# Shaping a minibinder for an ABM domain-containing protein

The target, an ABM domain-containing protein from a Nitrososphaerota archaeon: MSKIQVRAKMKIPFGMLAEYKKYVSEYINRIKEKDSGTLQFDWFISSDKTEVEILEVYASSEAALKHQEYLGELQGIIFKKFGVPYSLTIYGNPSPKLSENIKASKMNVKIFSFLQGLNTP

The starting minibinder, 89 residues long: SEKKLKEAIKAVKKLIKIIKENSKEAKEYRKILEDLLDDLENGNIDDIQYYYLVLIGLIYYVKRKLSDDASVKEALRLIRELIDVLAED

Modelled complex:
């Protein structure tokens, strides 16, 4: 039942901003079509337009797994074309299955569990 | 290991046979699997994150597009085997 939040940081390769935006638009459109367990998926761009941060919120570990299945091909194409995120951080308590998938992906991931906050998680 | 590599090569070859070139989506997956097969046979696997993500997406494809349960079960087993091989050193 606990939400999974993700923060990803990616560089935009020189000269590829317009093409990058096209893939981002396609990704968002696919989420809108079927991926209801994805509660937030927002790209933010740096002022010099060389980097993006992506803020993701999933309703649960299962929602994150379904997102990965539904978007896996397009996400893979984006990573092959523009590079993998140089920073990937997960906030929450991933289920054992999600944790196994994170390890299998071989991405450089940091995981933080809730400590304290204004609202209960 | 050499044993796990041989098993991975066999698994990719079987997946390619299961996924017929009967749609644009299927042709795209077959091309990626042929690239993976070539990398495995040459012992030079770059882009592990890419292949991992594509294999995860292939699970979704298989569940939607393969019509007989035997082919679905076999494809899912082969995909999991490949993911496990790519996840190990």
């Amino acid at each position: 039942m606990s939400k999974i939040q993700v923060r990803a940081k990616m560089k935009i390769p020189f000269g590829m901003l317009a093409e990058y935006k096209k893939y981002v638009s396609e990704y968002i459109n696919r989420i809108k079509e079927k991926d209801s367990g994805t509660l937030q998926f927002d790209w933010f761009i740096s002022s010099d337009k060389t980097e993006v941060e992506i803020l993701e919120v999933y309703a649960s570990s299962e929602a994150a797994l379904k997102h990965q299945e539904y978007l896996g091909e397009l996400q893979g194409i984006i990573f092959k074309k523009f590079g993998v995120p140089y920073s990937l951080t997960i906030y929450g308590n991933p289920s054992p299955k999600l944790s196994e998938n994170i390890k299998a992906s071989k991405m450089n991931v940091k995981i933080f569990s809730f400590l304290q906050g204004l609202n209960t998680p | 290991s050499e044993k796990k590599l041989k098993e991975a090569i066999k698994a990719v070859k079987k997946l390619i046979k299961i996924i017929k070139e009967n749609s644009k989506e299927a042709k795209e997956y077959r091309k990626i699997l042929e690239d993976l097969l070539d990398d495995l046979e040459n012992g030079n696997i770059d882009d592990i994150q890419y292949y991992y993500l594509v294999l995860i997406g292939l699970i979704y494809y298989v569940k939607r597009k393969l019509s007989d349960d035997a082919s679905v079960k076999e494809a899912l087993r082969l995909i999991r085997e490949l993911i496990d091989v790519l996840a190990e050193d």

The site centres on a target helix carrying acidic Glu69 and Glu73, tiny Gly76, hydrophobic Ile77 and Phe79, and basic Lys80. Alongside runs the target's Asn101 to Met107 stretch. The binder lays helix 3 across this surface, flanked by helices 2 and 4. Below, residues belong to the binder unless marked as the target's.

All structures and outcomes here come from computation, with no affinity ever measured. Each trial alters the template, meaning the best design so far, and is compared with it.

## Helix 3 and its neighbours

Q: What does p.Gln49Thr do near the start of helix 3?

A: The predicted effect is neutral, so the template stays. Like glutamine, threonine rests against target Val84 and Met107, while its hydrogen bond shifts from the backbone of target Lys106 to that of target Ser105. Either polar side chain seems to serve.

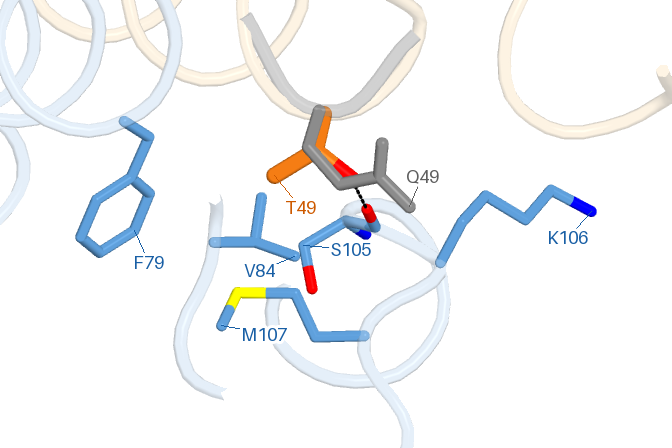
p.Gln49Thr, old side chain gray and new orange, with target residues including Val84, Ser105 and Lys106 in blue. Here and below, any dashes link polar atoms that lie close in one sampled model; some don't hold up in repeat predictions, and the text doesn't count them.

Q: How do p.Glu28Pro, p.Leu53Lys and p.Tyr60Leu fare together?

A: They are predicted to diminish binding sharply and are dropped. In the template, Leu53 nestles against target Phe79 and Met107, and Tyr60 hydrogen-bonds to target Lys34. The variant cannot be placed reliably. A charge in that hydrophobic patch and a proline in helix 2 are both plausible causes.

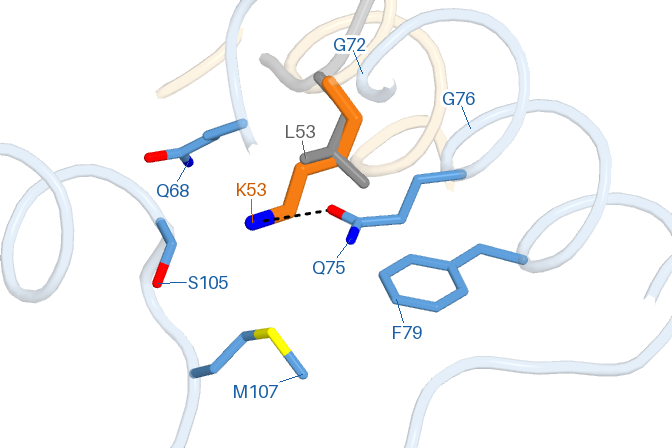
p.Leu53Lys among target Gln75, Gly76, Phe79 and Met107.

Q: What about p.Gln49Ser, p.Leu53Pro and p.Tyr60Phe, all in helix 3?

A: The predicted effect is strongly negative, and none is kept. No dependable complex emerges. Proline may distort the central helix, serine has less reach than Gln49, and phenylalanine lacks tyrosine's hydroxyl, but their effects cannot be separated.

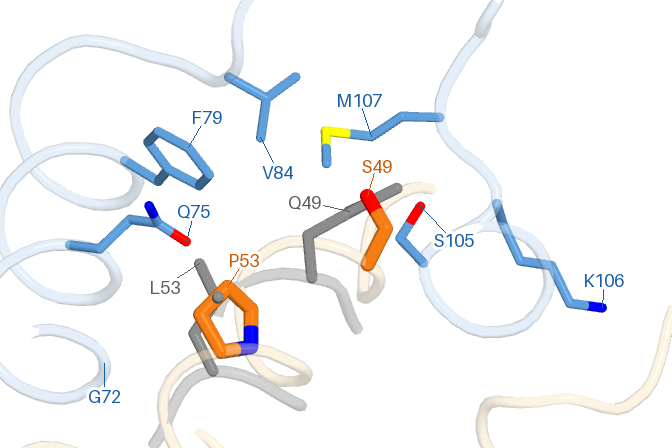
p.Leu53Pro and p.Gln49Ser near target Phe79, Val84 and Met107.

Q: What follows from p.Tyr52Leu with p.Ala87Leu in helix 4?

A: Predicted binding diminishes, so both are discarded. The original residues both touch target Ala104, and Tyr52 hydrogen-bonds to the backbone of target Asn101. Leucine's side chain cannot make that bond, and extra bulk at 87 might crowd the surface, though the new arrangement is uncertain.

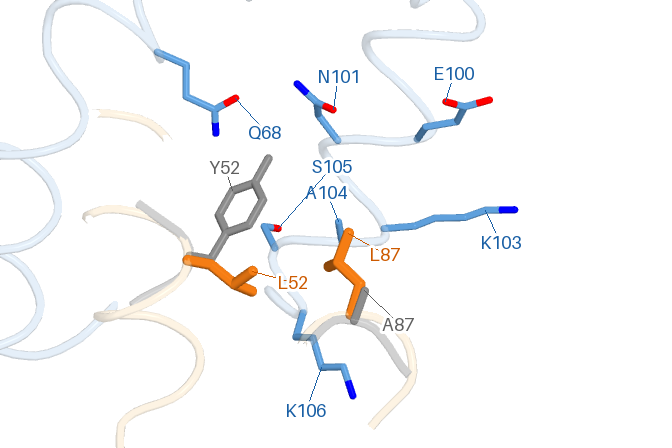
p.Tyr52Leu and p.Ala87Leu, laid onto the template's pose, near target Asn101, Ala104 and Lys106.

Q: What does p.Tyr50Ala do alone?

A: It has a large negative predicted effect and is set aside. Tyr50 covers target Gly76 and Lys80, and the variant finds no convincing placement. With these neighbours, the ring may supply packing that nothing else replaces.

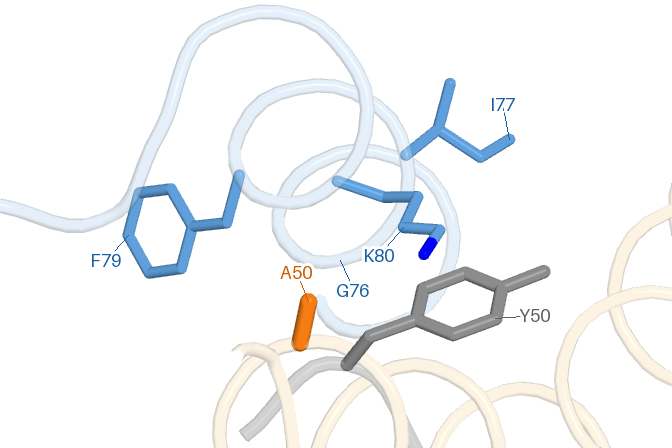
p.Tyr50Ala facing target Gly76, Phe79 and Lys80.

Q: Farther along helix 3, what comes of p.Ile56Pro and p.Ile59Gln?

A: Binding is predicted to diminish greatly, and the template stands. Ile56 lies against target Gln68 and Glu69, while Ile59 only grazes the latter. The new contacts are unresolved, but a mid-helix proline removes a backbone hydrogen bond and could bend the binding face.

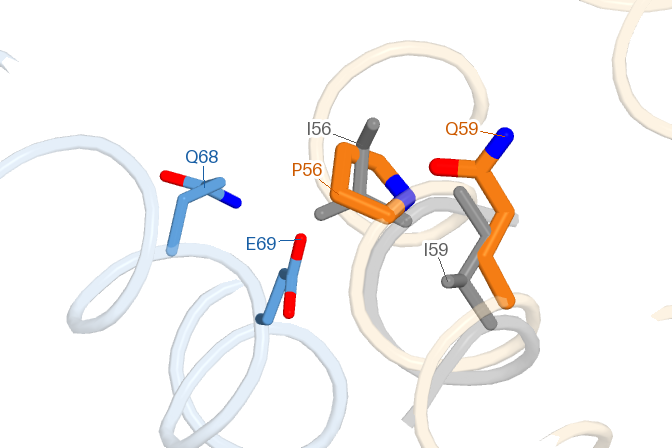
p.Ile56Pro and p.Ile59Gln beside target Gln68 and Glu69.

Q: And p.Ile56Thr, combined with p.Leu86Pro and p.Asp89Ser near the C-terminus?

A: The predicted effect is strongly negative, so all are dropped. Serine cannot keep Asp89's salt bridge to target Lys106, threonine offers less hydrophobic surface, and proline may fray helix 4. Without a trustworthy pose, these remain guesses at the cause.

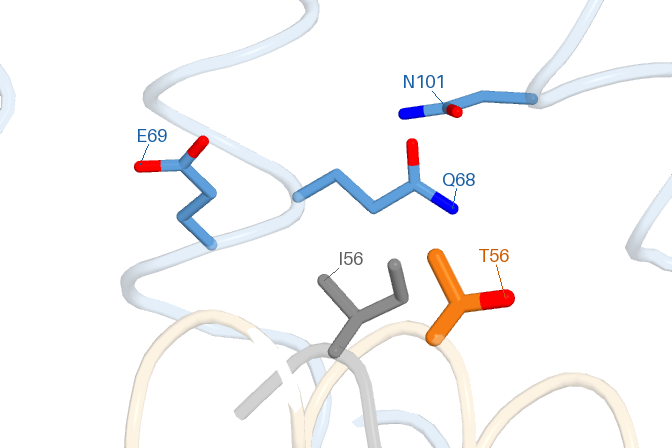
p.Ile56Thr with target Gln68, Glu69 and Asn101.

## The charged rim

Q: What does p.Glu28Arg do in helix 2?

A: Predicted binding is about unchanged, and Glu28 stays. Arginine replaces a like-charge pairing with a salt bridge to target Glu73. That sounds favourable, but ion pairs at an interface's edge compete with water and often yield little.

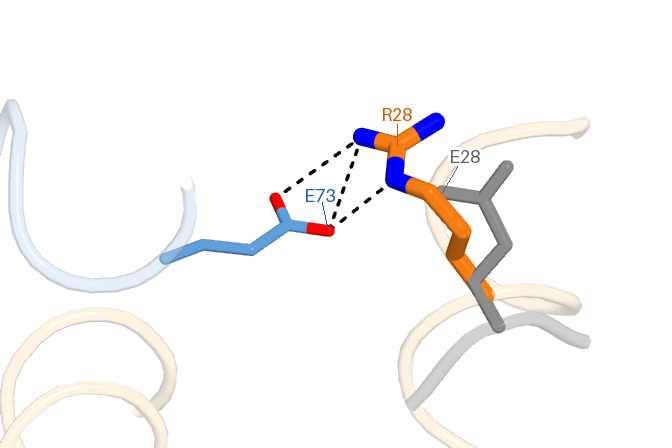
p.Glu28Arg opposite target Glu73.

Q: How does the template respond to p.Asp47Thr, p.Ile59Trp and p.Asp89Asn?

A: The trio is predicted to diminish binding severely and is not retained. The two loop aspartates form salt bridges with target Lys80 and Lys106, which neutral replacements cannot do, and tryptophan adds bulk near target Glu69. The variant's position is too uncertain to say what matters most.

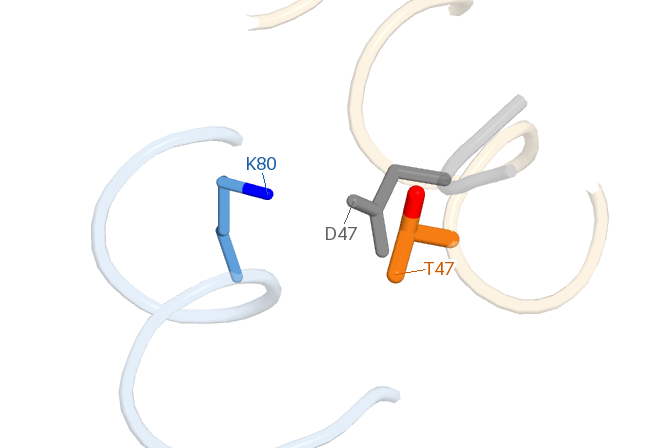
p.Asp47Thr next to target Lys80.

## The middle of helix 3

Q: What is the effect of p.Ile56Leu?

A: It is neutral in the prediction, leaving the template as it is. Leucine still meets target Gln68 but gives up target Glu69, against which Ile59 now settles. The packing appears simply to be redistributed.

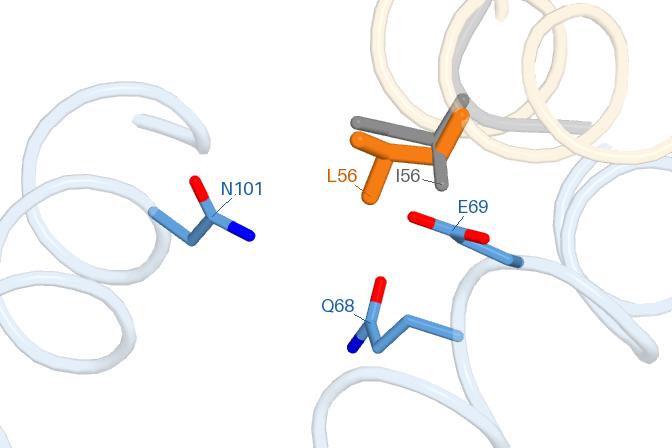
p.Ile56Leu near target Gln68, Glu69 and Asn101.

Q: What happens when p.Tyr50Ala, p.Leu53Tyr and p.Ile56Leu come together?

A: They are predicted to boost binding greatly, and this becomes the template. Tyr53 keeps leucine's contacts with target Gln75, Phe79 and Met107, trading target Gly76 for target Ser105. Ala50 touches target Gly76, Lys80 and now Phe79. Leu56 stays on target Gln68, and Ile32 reaches target Ile77.

Alone, Ala50 is harmful and Leu56 neutral, so the gain seems to need Tyr53. Perhaps a small residue at 50 and a large one at 53 let the helix seat differently.

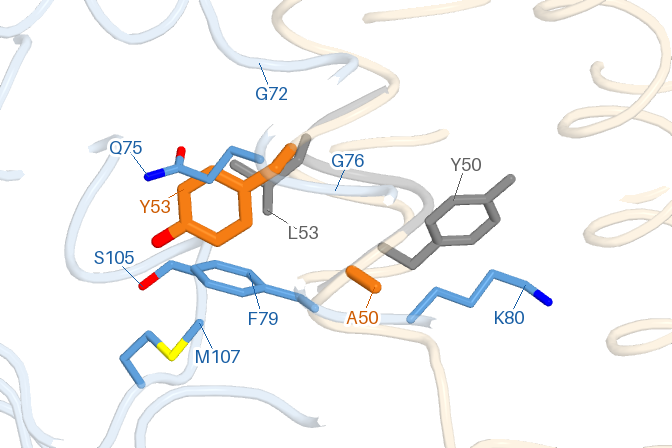
p.Leu53Tyr and p.Tyr50Ala against target Gly76, Phe79, Ser105 and Met107.

## Where helices 2 and 3 meet the target helix

Q: What do p.Glu28Lys and p.Tyr29Phe do as a pair?

A: Their predicted effect is strongly negative, and neither is carried forward. Lys28 forms a salt bridge with target Glu73, and Phe29 leans on that glutamate as tyrosine does. Elsewhere, Asp47 loses its packing against target Lys80 while Asp39 gains a salt bridge to it. These contacts do not explain so large a drop.

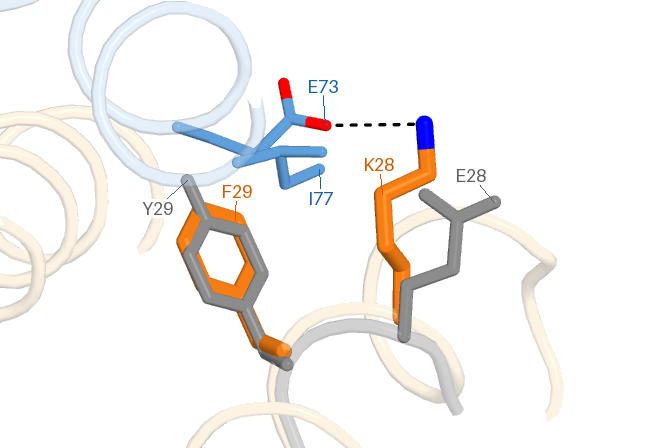
p.Glu28Lys and p.Tyr29Phe by target Glu73 and Ile77.

Q: What about p.Glu28Arg with p.Val54Ile?

A: The predicted effect is positive, and both enter the template. Arg28 pairs with target Glu73, though it also nears the positive charge of target Arg30. Ile54, like valine, covers target Gly76, and its extra carbon may better fill the hollow that glycine leaves. Arginine's neutral result alone points toward Ile54, but comes from a different template.

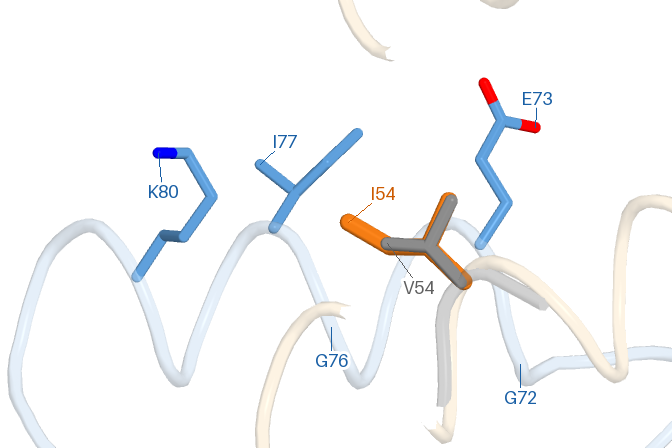
p.Val54Ile over target Gly72, Gly76 and Ile77.

Q: How do p.Ile32Val and p.Tyr51Gln fare?

A: They diminish predicted binding and are left behind. The shorter Val32 loses target Ile77, and Gln51 only brushes target Lys80, where tyrosine lies snugly. Asp47's salt bridge to that lysine also goes. Reach may matter at either position.

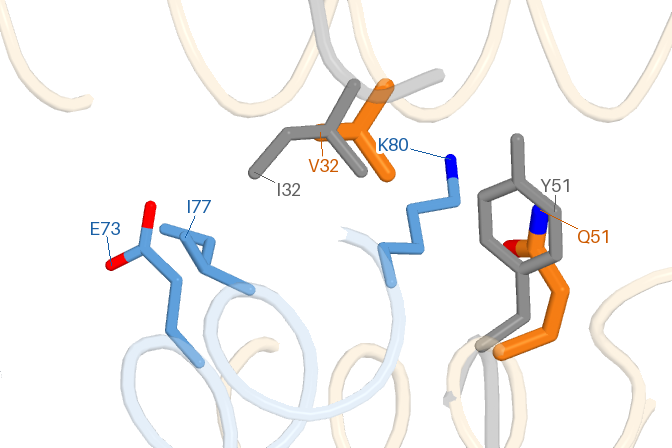
p.Tyr51Gln and p.Ile32Val near target Glu73, Ile77 and Lys80.

Q: What does p.Tyr29Phe do by itself?

A: It is predicted to boost binding and joins the template. The ring stays against target Glu73, so the hydroxyl appears unnecessary, and Lys63 gains a salt bridge to target Glu69. The local contacts offer no clear reason for the gain. The earlier drop involving Phe29 may reflect Lys28 or that template.

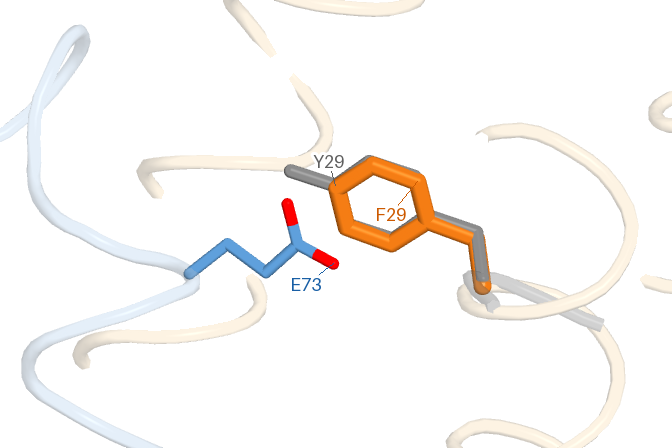
p.Tyr29Phe beside target Glu73.

Q: What results from p.Ala50Leu, p.Ile54Ser and p.Ala87Tyr?

A: A strongly negative predicted effect rules this set out. Leu50 leaves target Gly76 and reaches target Val84, Ser54 merely skims the glycine, and Tyr87 adds contact with target Lys106. Asp47 loses its salt bridge to target Lys80, and Gln49 its bond to the target Lys106 backbone. Uncovering the glycine is one plausible cause.

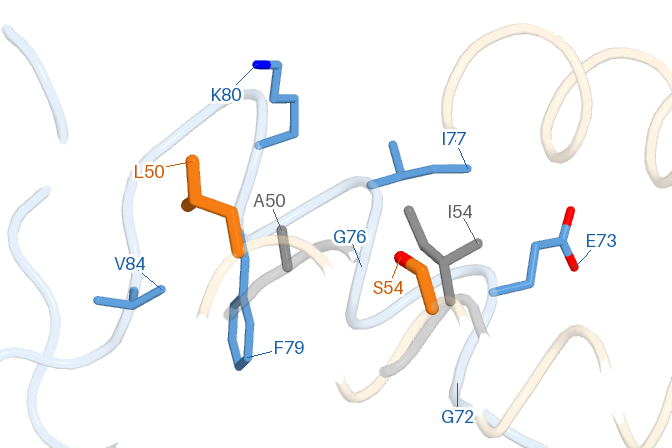
p.Ala50Leu and p.Ile54Ser facing target Gly76, Phe79, Lys80 and Val84.

Q: What does p.Arg28Pro do?

A: It is predicted to diminish binding steeply, so Arg28 remains. Proline makes no lasting target contact, and salt bridges vanish between position 28 and target Glu73 and between Lys63 and target Glu69. Since glutamate is tolerated here without a bridge, disruption of helix 2 probably contributes.

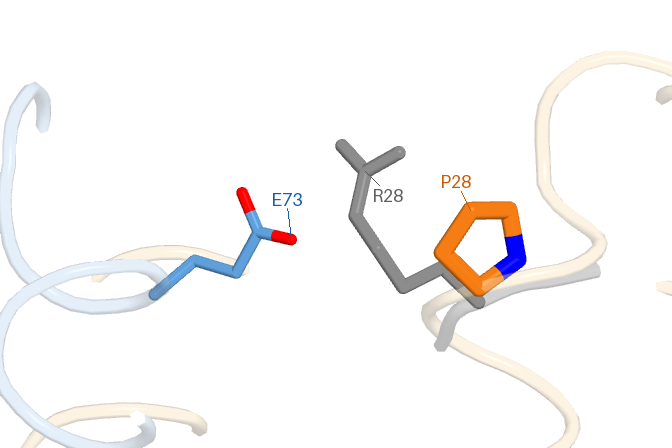
p.Arg28Pro across from target Glu73.

Q: What comes of p.Ile32His with p.Tyr60Gly?

A: The predicted effect is positive, and both are kept. His32 preserves contact with target Ile77 and adds packing and a hydrogen bond to target Glu73. Gly60 gives up tyrosine's bond to target Lys34 and its packing against target Glu69 and Tyr70. Histidine's polar ring may suit this half-acidic, half-hydrophobic spot, but neither change is tested alone.

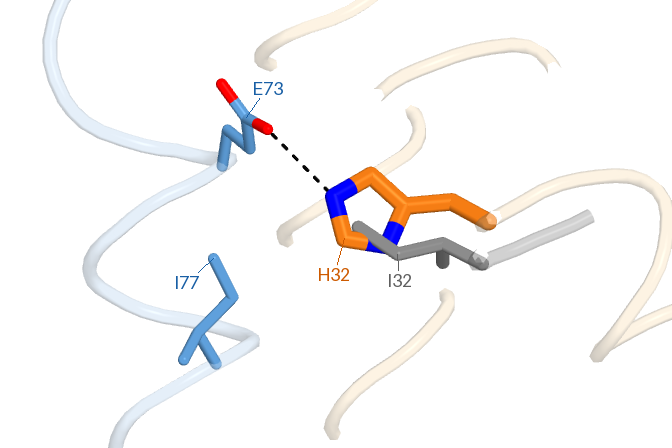
p.Ile32His with target Glu73 and Ile77.

## The whole interface

The best design overall has this sequence: SEKKLKEAIKAVKKLIKIIKENSKEAKRFRKHLEDLLDDLENGNIDDIQAYYYILLGLIGYVKRKLSDDASVKEALRLIRELIDVLAED

It carries p.Glu28Arg, p.Tyr29Phe, p.Ile32His, p.Tyr50Ala, p.Leu53Tyr, p.Val54Ile, p.Ile56Leu and p.Tyr60Gly. Its interface is modelled with confidence, and its predicted binding is far better than the starting design's.

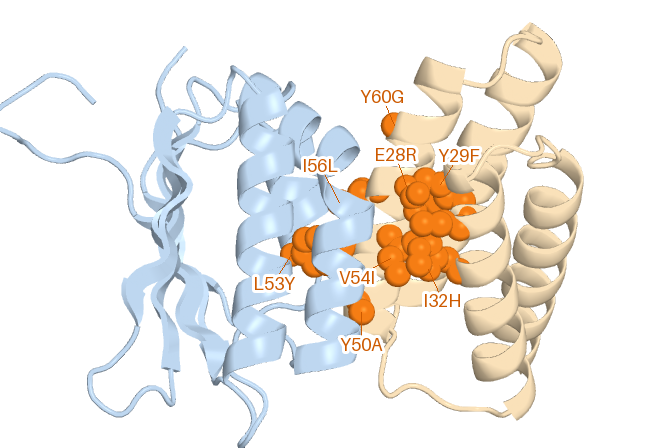
The final complex, target pale blue and binder pale orange, with side chains that differ from the start as orange spheres.

The predictions favor a closely fitted helix 3. Tyr53 lies against target Phe79 and Met107, while small Ala50 and hydrophobic Ile54 cover target Gly76, with alanine succeeding only in designs that also carry Tyr53. Polar groups at 49 and 52 bond to the target backbone, and Tyr51 meets target Lys80. Position 56 accepts isoleucine or leucine, and the ring at 60 appears dispensable, at least alongside His32.

On helix 2, they favor Arg28, Phe29 and His32 gathered around target Glu73, although a salt bridge there is not enough by itself. They disfavor proline in the helices, and they count against combinations that put a charge at 53, remove the ring at 52, shrink the side chains at 32, 51 or 54, or neutralize Asp47 and Asp89.